The starting design is a 65-residue minibinder that lays its β-strands and adjoining loops against a peptidase S9 prolyl oligopeptidase catalytic domain-containing protein from Exiguobacterium. All structures and binding outcomes described here are predicted, not measured.

Target sequence: MYSPNADWFELPRQGPFRTFRVFYETSDGERVGAYVILPVHANGQGLLYLRGGTRNIGMVRPTRLMQFAQAGYLVMAPFYRGNLGGTGKEDFGHRDILDAISAFDWLDQYVERTSVFGFSRGGQMALLLAHHREVARTVSWAGVTNLTWTYEEQQTMRKMLRRFTGGVPQQQLQAYRVRSPLYFPPQGEILLIHGLYDQNVRLRHATNYAARYPEQTRLIIYQYAHQFPIHQKMLVTKQVIDWMLSE

Starting binder sequence: MSKIINKKEFEKLVKRLSKKYQSDSEINENGKLEVIIAGDKGIFLVAEYDPKTKTAEVWELKFYK

This is the structural model for those sequences.
């Protein structure tokens, strides 16, 4: 009723970083689980990490978050509704965007400013969030920007997308559009990271978004697929952190 | 800067570090074993072992002071 602290459960540390599982309430009344990781030497900023995948596939791992806490961020990473004790059901960027928006609003209360970082589906969520909130620095890494193209590119996802939207893109144009950041201008600066050889989320997602919002968007293309090799992922993440922290 | 080591050296390295530090591993989409080692300042080493070549690439990370 009163304090988010009543919904905090401490987990084993990630490296030196105290780690918690929390529940927060969305503006539409869902309870959503998240990781929160505390920095040792706070930089005064928050980092909202938006995972890829759905349900148990692509669920965020605390080790992925450690690099951000290492840079001094207060880190929060929602599981999205309906997962790990949460209520509601995911719908892939329509109502469940409120999970990201509400987490951003919660985190931003405790820090000087909050940056947003999203991978894959989480890049979609980050860019949609950047339309609804003035987020100074938003990163979309291999992010979906047009859900119609996801339907075309990913045959294994078509049944799931039809379930979320009510049909195929030609019959449910608005349902695909509302889930597509391409149609919603961001309010702040955007950094797009994308692999040239990405077959899960083709490069056109990033290039078309950057072309549509050129004054707000930087695009960096790497010679990799959807998943970068671990060392490159760590190096590029450091470069992204440096950008998010810069003035 | 990376170092390339064989399977025996990789297994010995990971076993030694895991006794002292947090170790996390995962098989990636390419079938390679990714390893992250974290100490008292966070992640300081990552490795990627390729079972086809029986070699690993190892990086020491010095991102933050």
């Amino acid at each position: 009723m009163y304090s988010p602290n009543a919904d905090w459960f401490e987990l084993p540390r990630q490296g030196p970083f105290r780690t918690f599982r929390v529940f927060y309430e969305t503006s539409d009344g869902e309870r959503v689980g998240a990781y929160v990781i505390l920095p040792v030497h706070a930089n005064g900023q928050g980092l909202l990490y938006l995972r890829g995948g759905t349900r148990n596939i692509g669920m965020v791992r605390p080790t992925r978050l450690m690099q951000f806490a290492q840079a001094g961020y207060l880190v929060m990473a929602p599981f999205y509704r309906g997962n790990l004790g949460g209520t509601g059901k995911e719908d892939f960027g329509h109502r469940d965007i409120l999970d990201a928006i509400s987490a951003f609003d919660w985190l931003d209360q405790y820090v000087e400013r909050t940056s947003v970082f999203g991978f894959s589906r989480g890049g979609q969520m980050a860019l949609l969030l950047a339309h609804h909130r003035e987020v100074a620095r938003t990163v979309s890494w291999a992010g979906v920007t047009n859900l119609t193209w996801t339907y075309e590119e990913q045959q294994t996802m078509r049944k799931m997308l039809r379930r979320f939207t009510g049909g195929v893109p030609q019959q449910q144009l608005q349902a695909y559009r509302v889930r597509s950041p391409l149609y919603f201008p961001p309010q702040g600066e955007i950094l797009l990271i994308h692999g040239l050889y990405d077959q899960n989320v083709r490069l056109r997602h990033a290039t078309n978004y950057a072309a549509r919002y050129p004054e707000q968007t930087r695009l960096i293309i790497y010679q990799y697929a959807h998943q970068f090799p671990i060392h490159q992922k760590m190096l590029v993440t450091k470069q992204v952190i440096d950008w998010m922290l810069s003035e | 800067m990376s170092k390339i080591i064989n399977k025996k050296e990789f297994e010995k390295l990971v076993k030694r570090l895991s006794k002292k530090y947090q170790s996390d591993s995962e098989i990636n989409e390419n079938g390679k074993l990714e390893v992250i080692i974290a100490g008292d300042k966070g992640i300081f080493l990552v490795a990627e072992y390729d079972p086809k070549t029986k070699t690993a690439e190892v990086w020491e990370l010095k991102f933050y002071k």

On the polar side of the interface, binder D24 and E26 form salt bridges with target R61, and binder Q22 hydrogen-bonds to target Q14 and G15. Binder I36, A38, I43, V46, W59 and L61 cover a largely nonpolar helical surface made of target M66, I230, H231 and M234. Near the binder's C-terminus, F63 and Y64 extend the footprint toward target Q70, A71 and K238. Each variant is compared with the parent sequence, meaning the best design so far, and replacements always refer to the binder.

The first variant makes E48Q in strand 4, where the glutamate only grazes target P229 and I230. It is predicted to bind far more weakly, with no reliable placement on the target. Glutamine keeps the size but removes the charge, so electrostatics may matter, although the sparse contacts do not explain the loss.

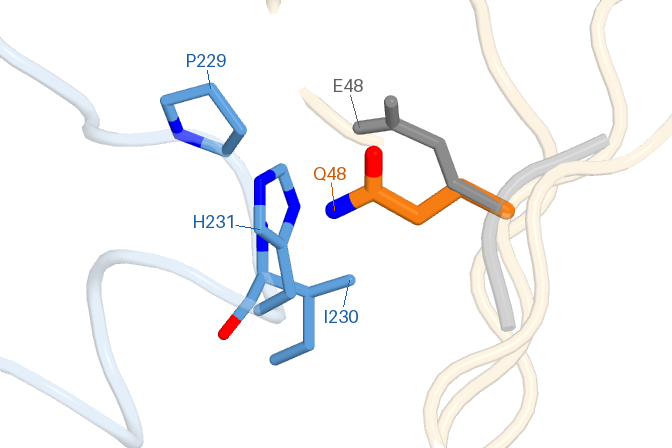
E48Q overlaid on the parent pose near target P229, I230 and H231, with the old side chain gray, the new one orange and target residues blue. In every panel, a dashed line is a polar contact in that particular model; only those that persist from model to model count as bonds in the text.

E34Y replaces a strand 3 glutamate that rests against target I230. The modelled interface deteriorates sharply, and the binder's position becomes uncertain. A ring might seem a natural partner for isoleucine, but its bulk or the missing charge may outweigh any nonpolar gain.

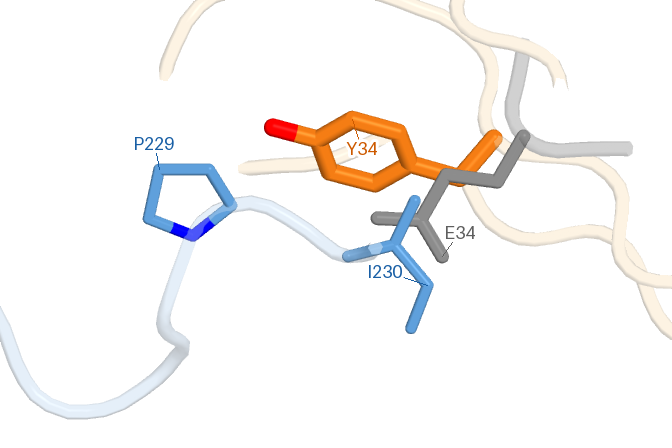
E34Y beside target P229 and I230.

I43H alters a strand 4 isoleucine that touches target M66 and M234 and hydrogen-bonds through its backbone to target Q70. This replacement is predicted to impair binding severely. No dependable complex emerges, perhaps because a flat, polar imidazole suits the methionines less well than an aliphatic side chain does.

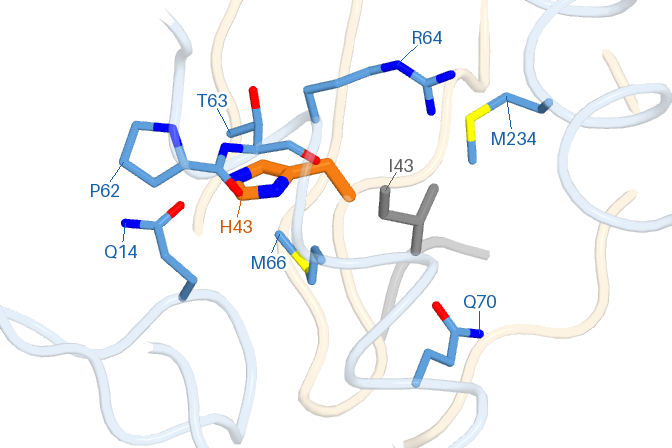
I43H overlaid on the parent pose, with target T63, M66, Q70 and M234.

At the same position between the target methionines, I43T introduces a smaller residue. Predicted binding is again much weaker, and the binder finds no settled orientation. Threonine retains isoleucine's β-branch, so the two variants together suggest that nonpolar surface matters here and branching alone is insufficient.

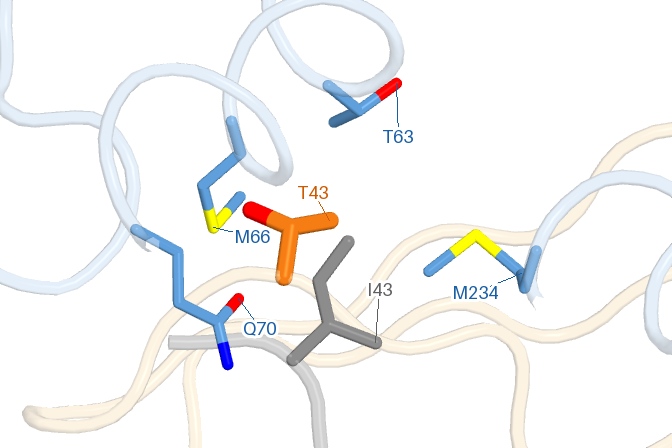
I43T overlaid on the parent pose, near target M66, Q70 and M234.

Q22N, D24Y and V46M come together. In the parent sequence, Q22 bonds to target Q14 and G15, D24 engages target R61 and T63, and V46 meets target I230 and H231. The modelled interface deteriorates greatly, leaving no trustworthy contacts to inspect. Losing the aspartate's salt bridge is a plausible cause, but the effects cannot be separated.

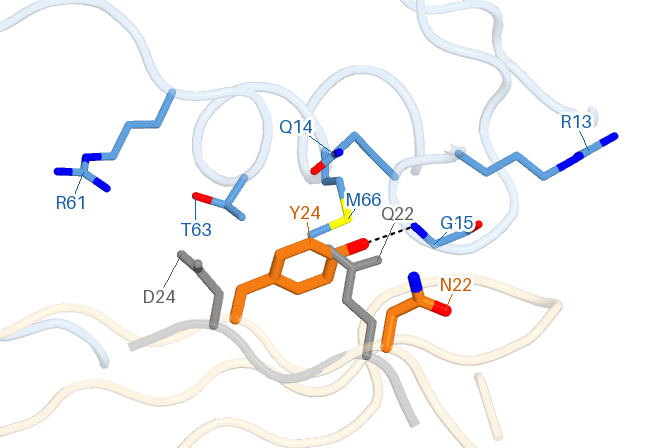
D24Y and Q22N with target Q14, G15, R61 and T63.

Another variant combines E26D, E34D and A47R. Binder E26 pairs with target R61, while E34 contacts target I230 and A47 just brushes it. The combination is predicted to bind far more weakly and cannot be placed with confidence. Both acids keep their charge, so shorter reach may be the problem, or the large new arginine may be hard to accommodate.

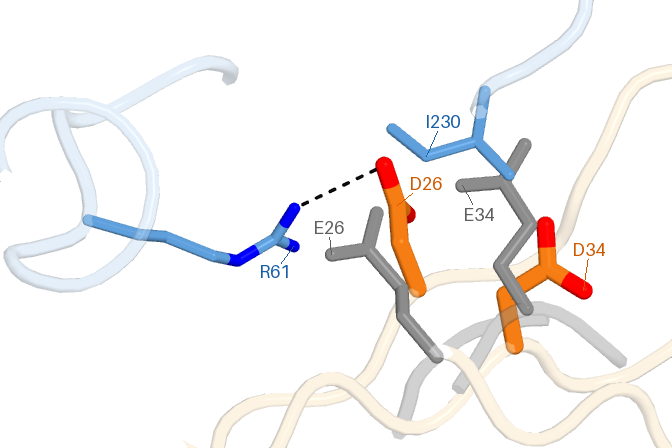
E26D and E34D near target R61 and I230.

Next come I27V, D40P and V46I. Binder I27 has no lasting target contact, D40 skims target P16, and V46 lies against target I230 and H231. The modelled interface plainly deteriorates, although the binder stays docked. I46 additionally reaches target M234, and the binder's S25 backbone bonds to target R61. However, binder F63 loses target L235 and K238, and binder Y64 loses target A71. The local gains may be outweighed by the loosened tail, though no single replacement can be blamed.

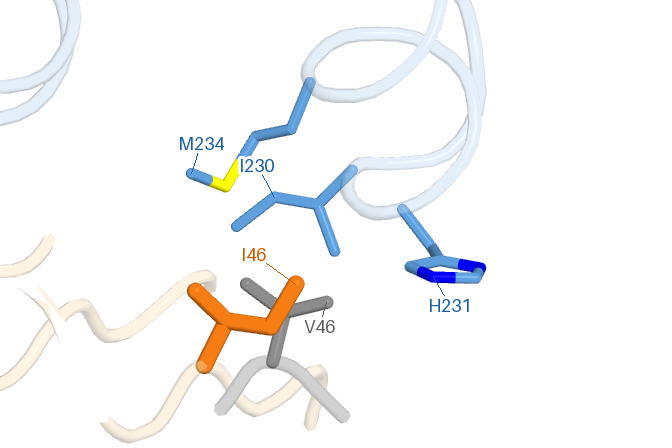
V46I against target I230, H231 and M234.

I43R, W59F and Y64F change the isoleucine beside target M66 and M234, the tryptophan on target H231, and the tyrosine against target Q70 and A71. Together they are predicted to impair binding heavily, and no clear binding mode remains. A charge beside the methionines would fit the earlier losses at binder position 43, although the trimmed aromatics may contribute.

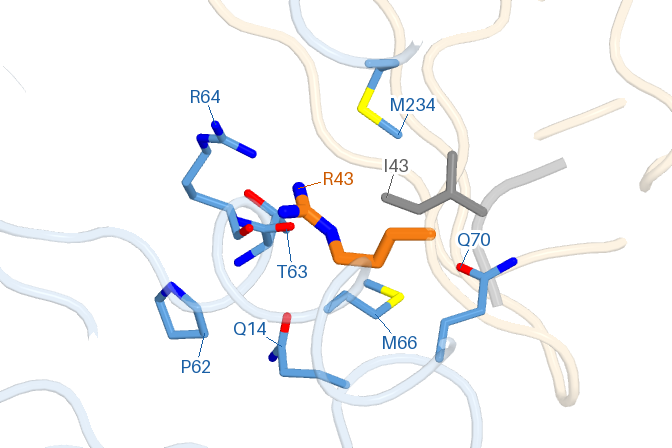
I43R overlaid on the parent pose, among target R64, M66, Q70 and M234.

D24Y is then joined by E48Y and W59H. The original aspartate bonds to target R61 and T63, the glutamate lightly touches target P229 and I230, and the tryptophan covers target H231. Much weaker binding is predicted, without a credible docked arrangement. Both variants containing D24Y fare poorly, consistent with a need for the aspartate, but neither isolates it.

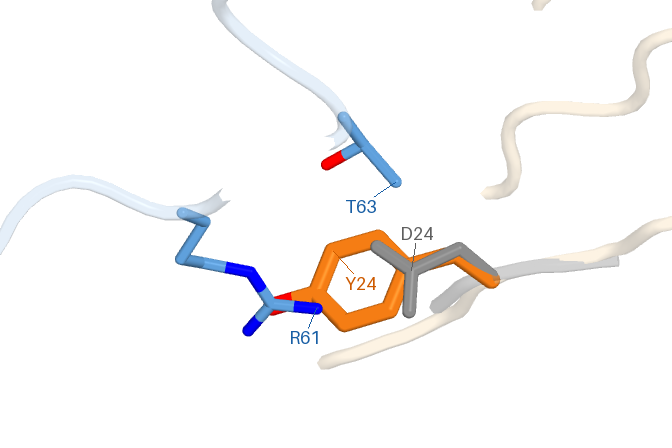
D24Y overlaid on the parent pose, next to target R61 and T63.

F63L changes a tail phenylalanine that lies across target M234, L235 and K238. The variant is predicted to bind more tightly and becomes the parent sequence. The leucine keeps target M234 and picks up target Q67. Elsewhere, the backbones of binder S18 and Q22 now hydrogen-bond to target Q14, and that of K20 to target G15. Binder Q22 gives up its earlier hydrogen bonds, and I43 leaves target M66. The smaller, still nonpolar side chain may let the whole binder settle differently.

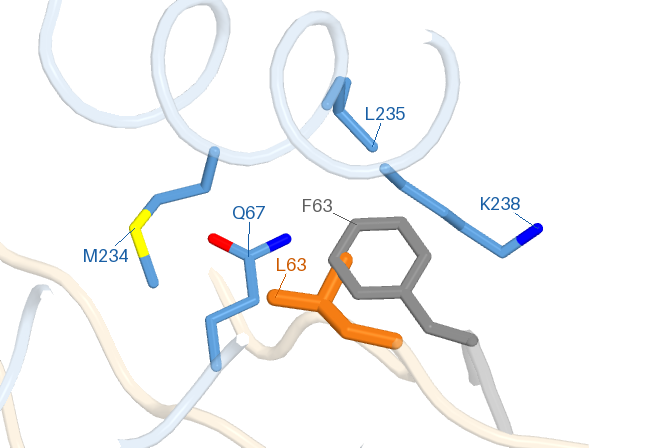
F63L with target Q67, M234, L235 and K238.

On this background, S18D and K20R change the helix residues whose backbones bond to target Q14 and G15, while L63E changes the leucine touching target Q67 and M234. The modelled interface deteriorates markedly. The binder shifts, D18 and R20 hold no steady contact, and E63 only grazes target K238. A carboxylate probably substitutes poorly for leucine beside methionine, although the helix replacements may also drive the movement.

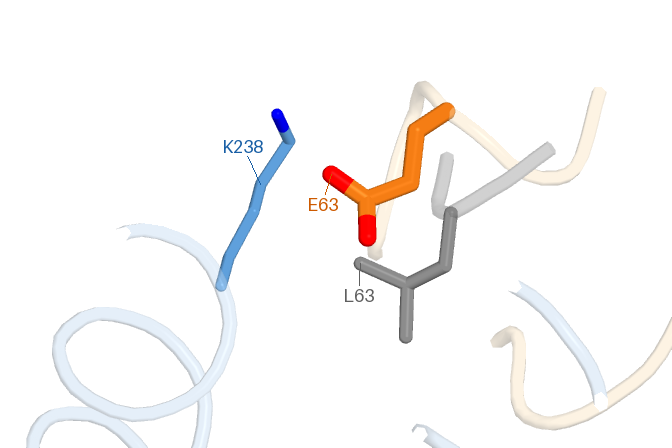
L63E near target K238, with the parent binder overlaid on the variant's pose.

E34W replaces a glutamate that, in the current parent sequence, both touches target I230 and forms a salt bridge with target R61. Predicted binding weakens drastically, and the docking is unresolved. Tyrosine and tryptophan have now each been unfavorable alone, suggesting that this position needs its charge, lacks room for a ring, or both.

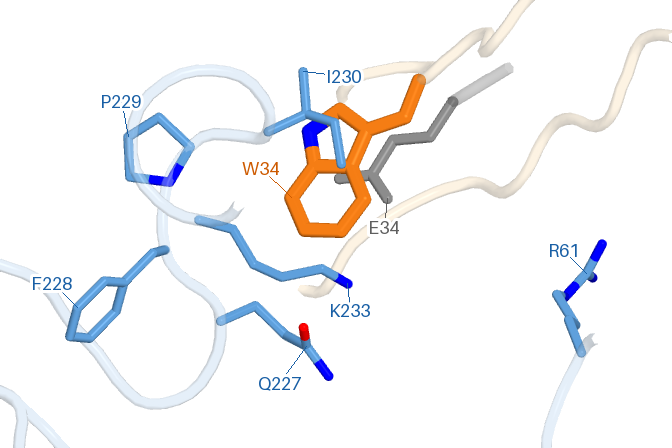
E34W with target R61, P229, I230 and K233.

Y21L, S23Y and Y64Q are tried together. Binder Y21 has only glancing contact with target Q14 and G15, as S23 does with target T63, whereas Y64 sits against target Q70 and A71. The set is predicted to impair binding strongly and yields no reliable complex. Removing the tail's aromatic surface may be costly, as may enlarging the serine.

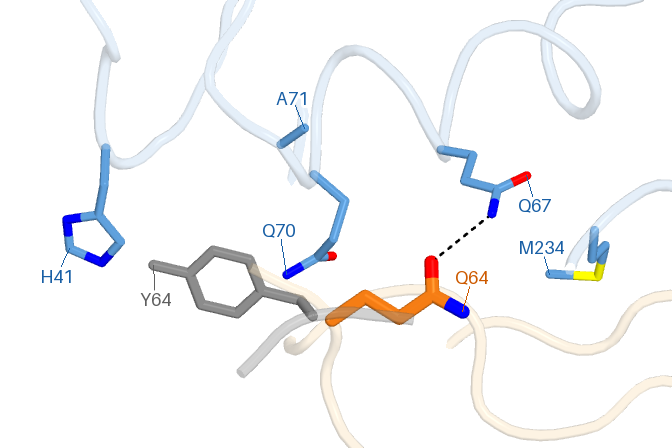
Y64Q near target Q67, Q70, A71 and M234.

In the variant carrying N6T, Q22F and L45V, only Q22 starts with steady target contacts, touching M66 and sharing a backbone hydrogen bond with Q14. The modelled interface improves, and all three replacements pass into the parent sequence. F22 lies against target P62, T63 and M66, while T6 and V45 make no lasting contact. The ring's broader nonpolar coverage is a likely explanation, but effects of the other two on the binder's fold cannot be excluded.

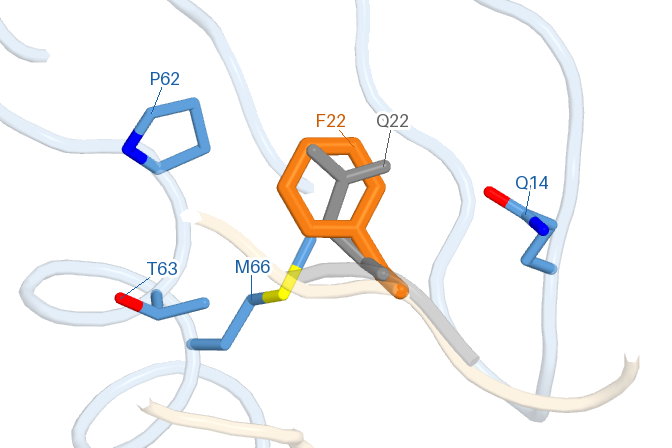
Q22F with target Q14, P62, T63 and M66.

S18T, D24E and Y64V follow. Binder S18 bonds through its backbone to target Q14, D24 anchors a polar network with target R61 and T63, and Y64 now spans target Q70, A71, K238 and I241. This variant is predicted to bind far more weakly. T18 loses its contact, E24 keeps a hydrogen bond to target T63 but lacks the salt bridge, and V64 reaches only target Q70. Binder E34 also loses its salt bridge to target R61. An extra methylene may misalign the acid while valine covers too little surface, though their shares are unknown.

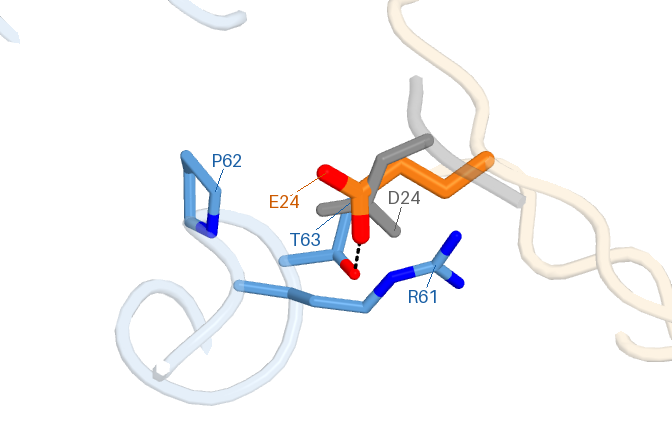
D24E beside target R61, P62 and T63.

The best design overall carries N6T, Q22F, L45V and F63L. It has a confidently modelled interface and is predicted to bind far more tightly than the starting design.

Final binder sequence: MSKIITKKEFEKLVKRLSKKYFSDSEINENGKLEVIIAGDKGIFVVAEYDPKTKTAEVWELKLYK

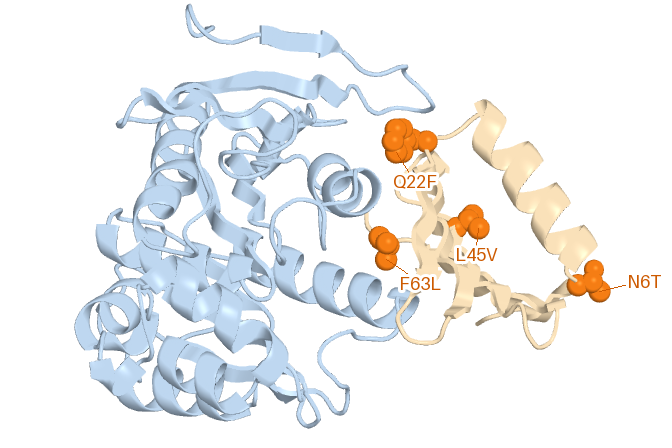
The final complex, with the target pale blue, the binder pale orange and side chains that differ from the start shown as orange spheres.

The predictions favor a binder that surrounds target R61 with acids of suitable reach: aspartate at position 24, which also bonds to target T63, and glutamates at 26 and 34. Beside this cluster, binder I36, A38, F44, V46, W59 and L61 supply a nonpolar face for target M66, I230, H231 and M234. At the edges, the favored binder has phenylalanine at 22 against target P62, T63 and M66, leucine at 63 against target Q67, M234 and K238, and a broad tyrosine at 64.

They argue against aromatic residues at binder position 34, polar residues at 43 and glutamine in place of E48, even though the latter two positions are not among the final design's main contacts. Less certainly, because the evidence comes from combined replacements, they also disfavor changing the lengths of the acids around target R61, putting a charge at binder position 63, or shrinking binder Y64.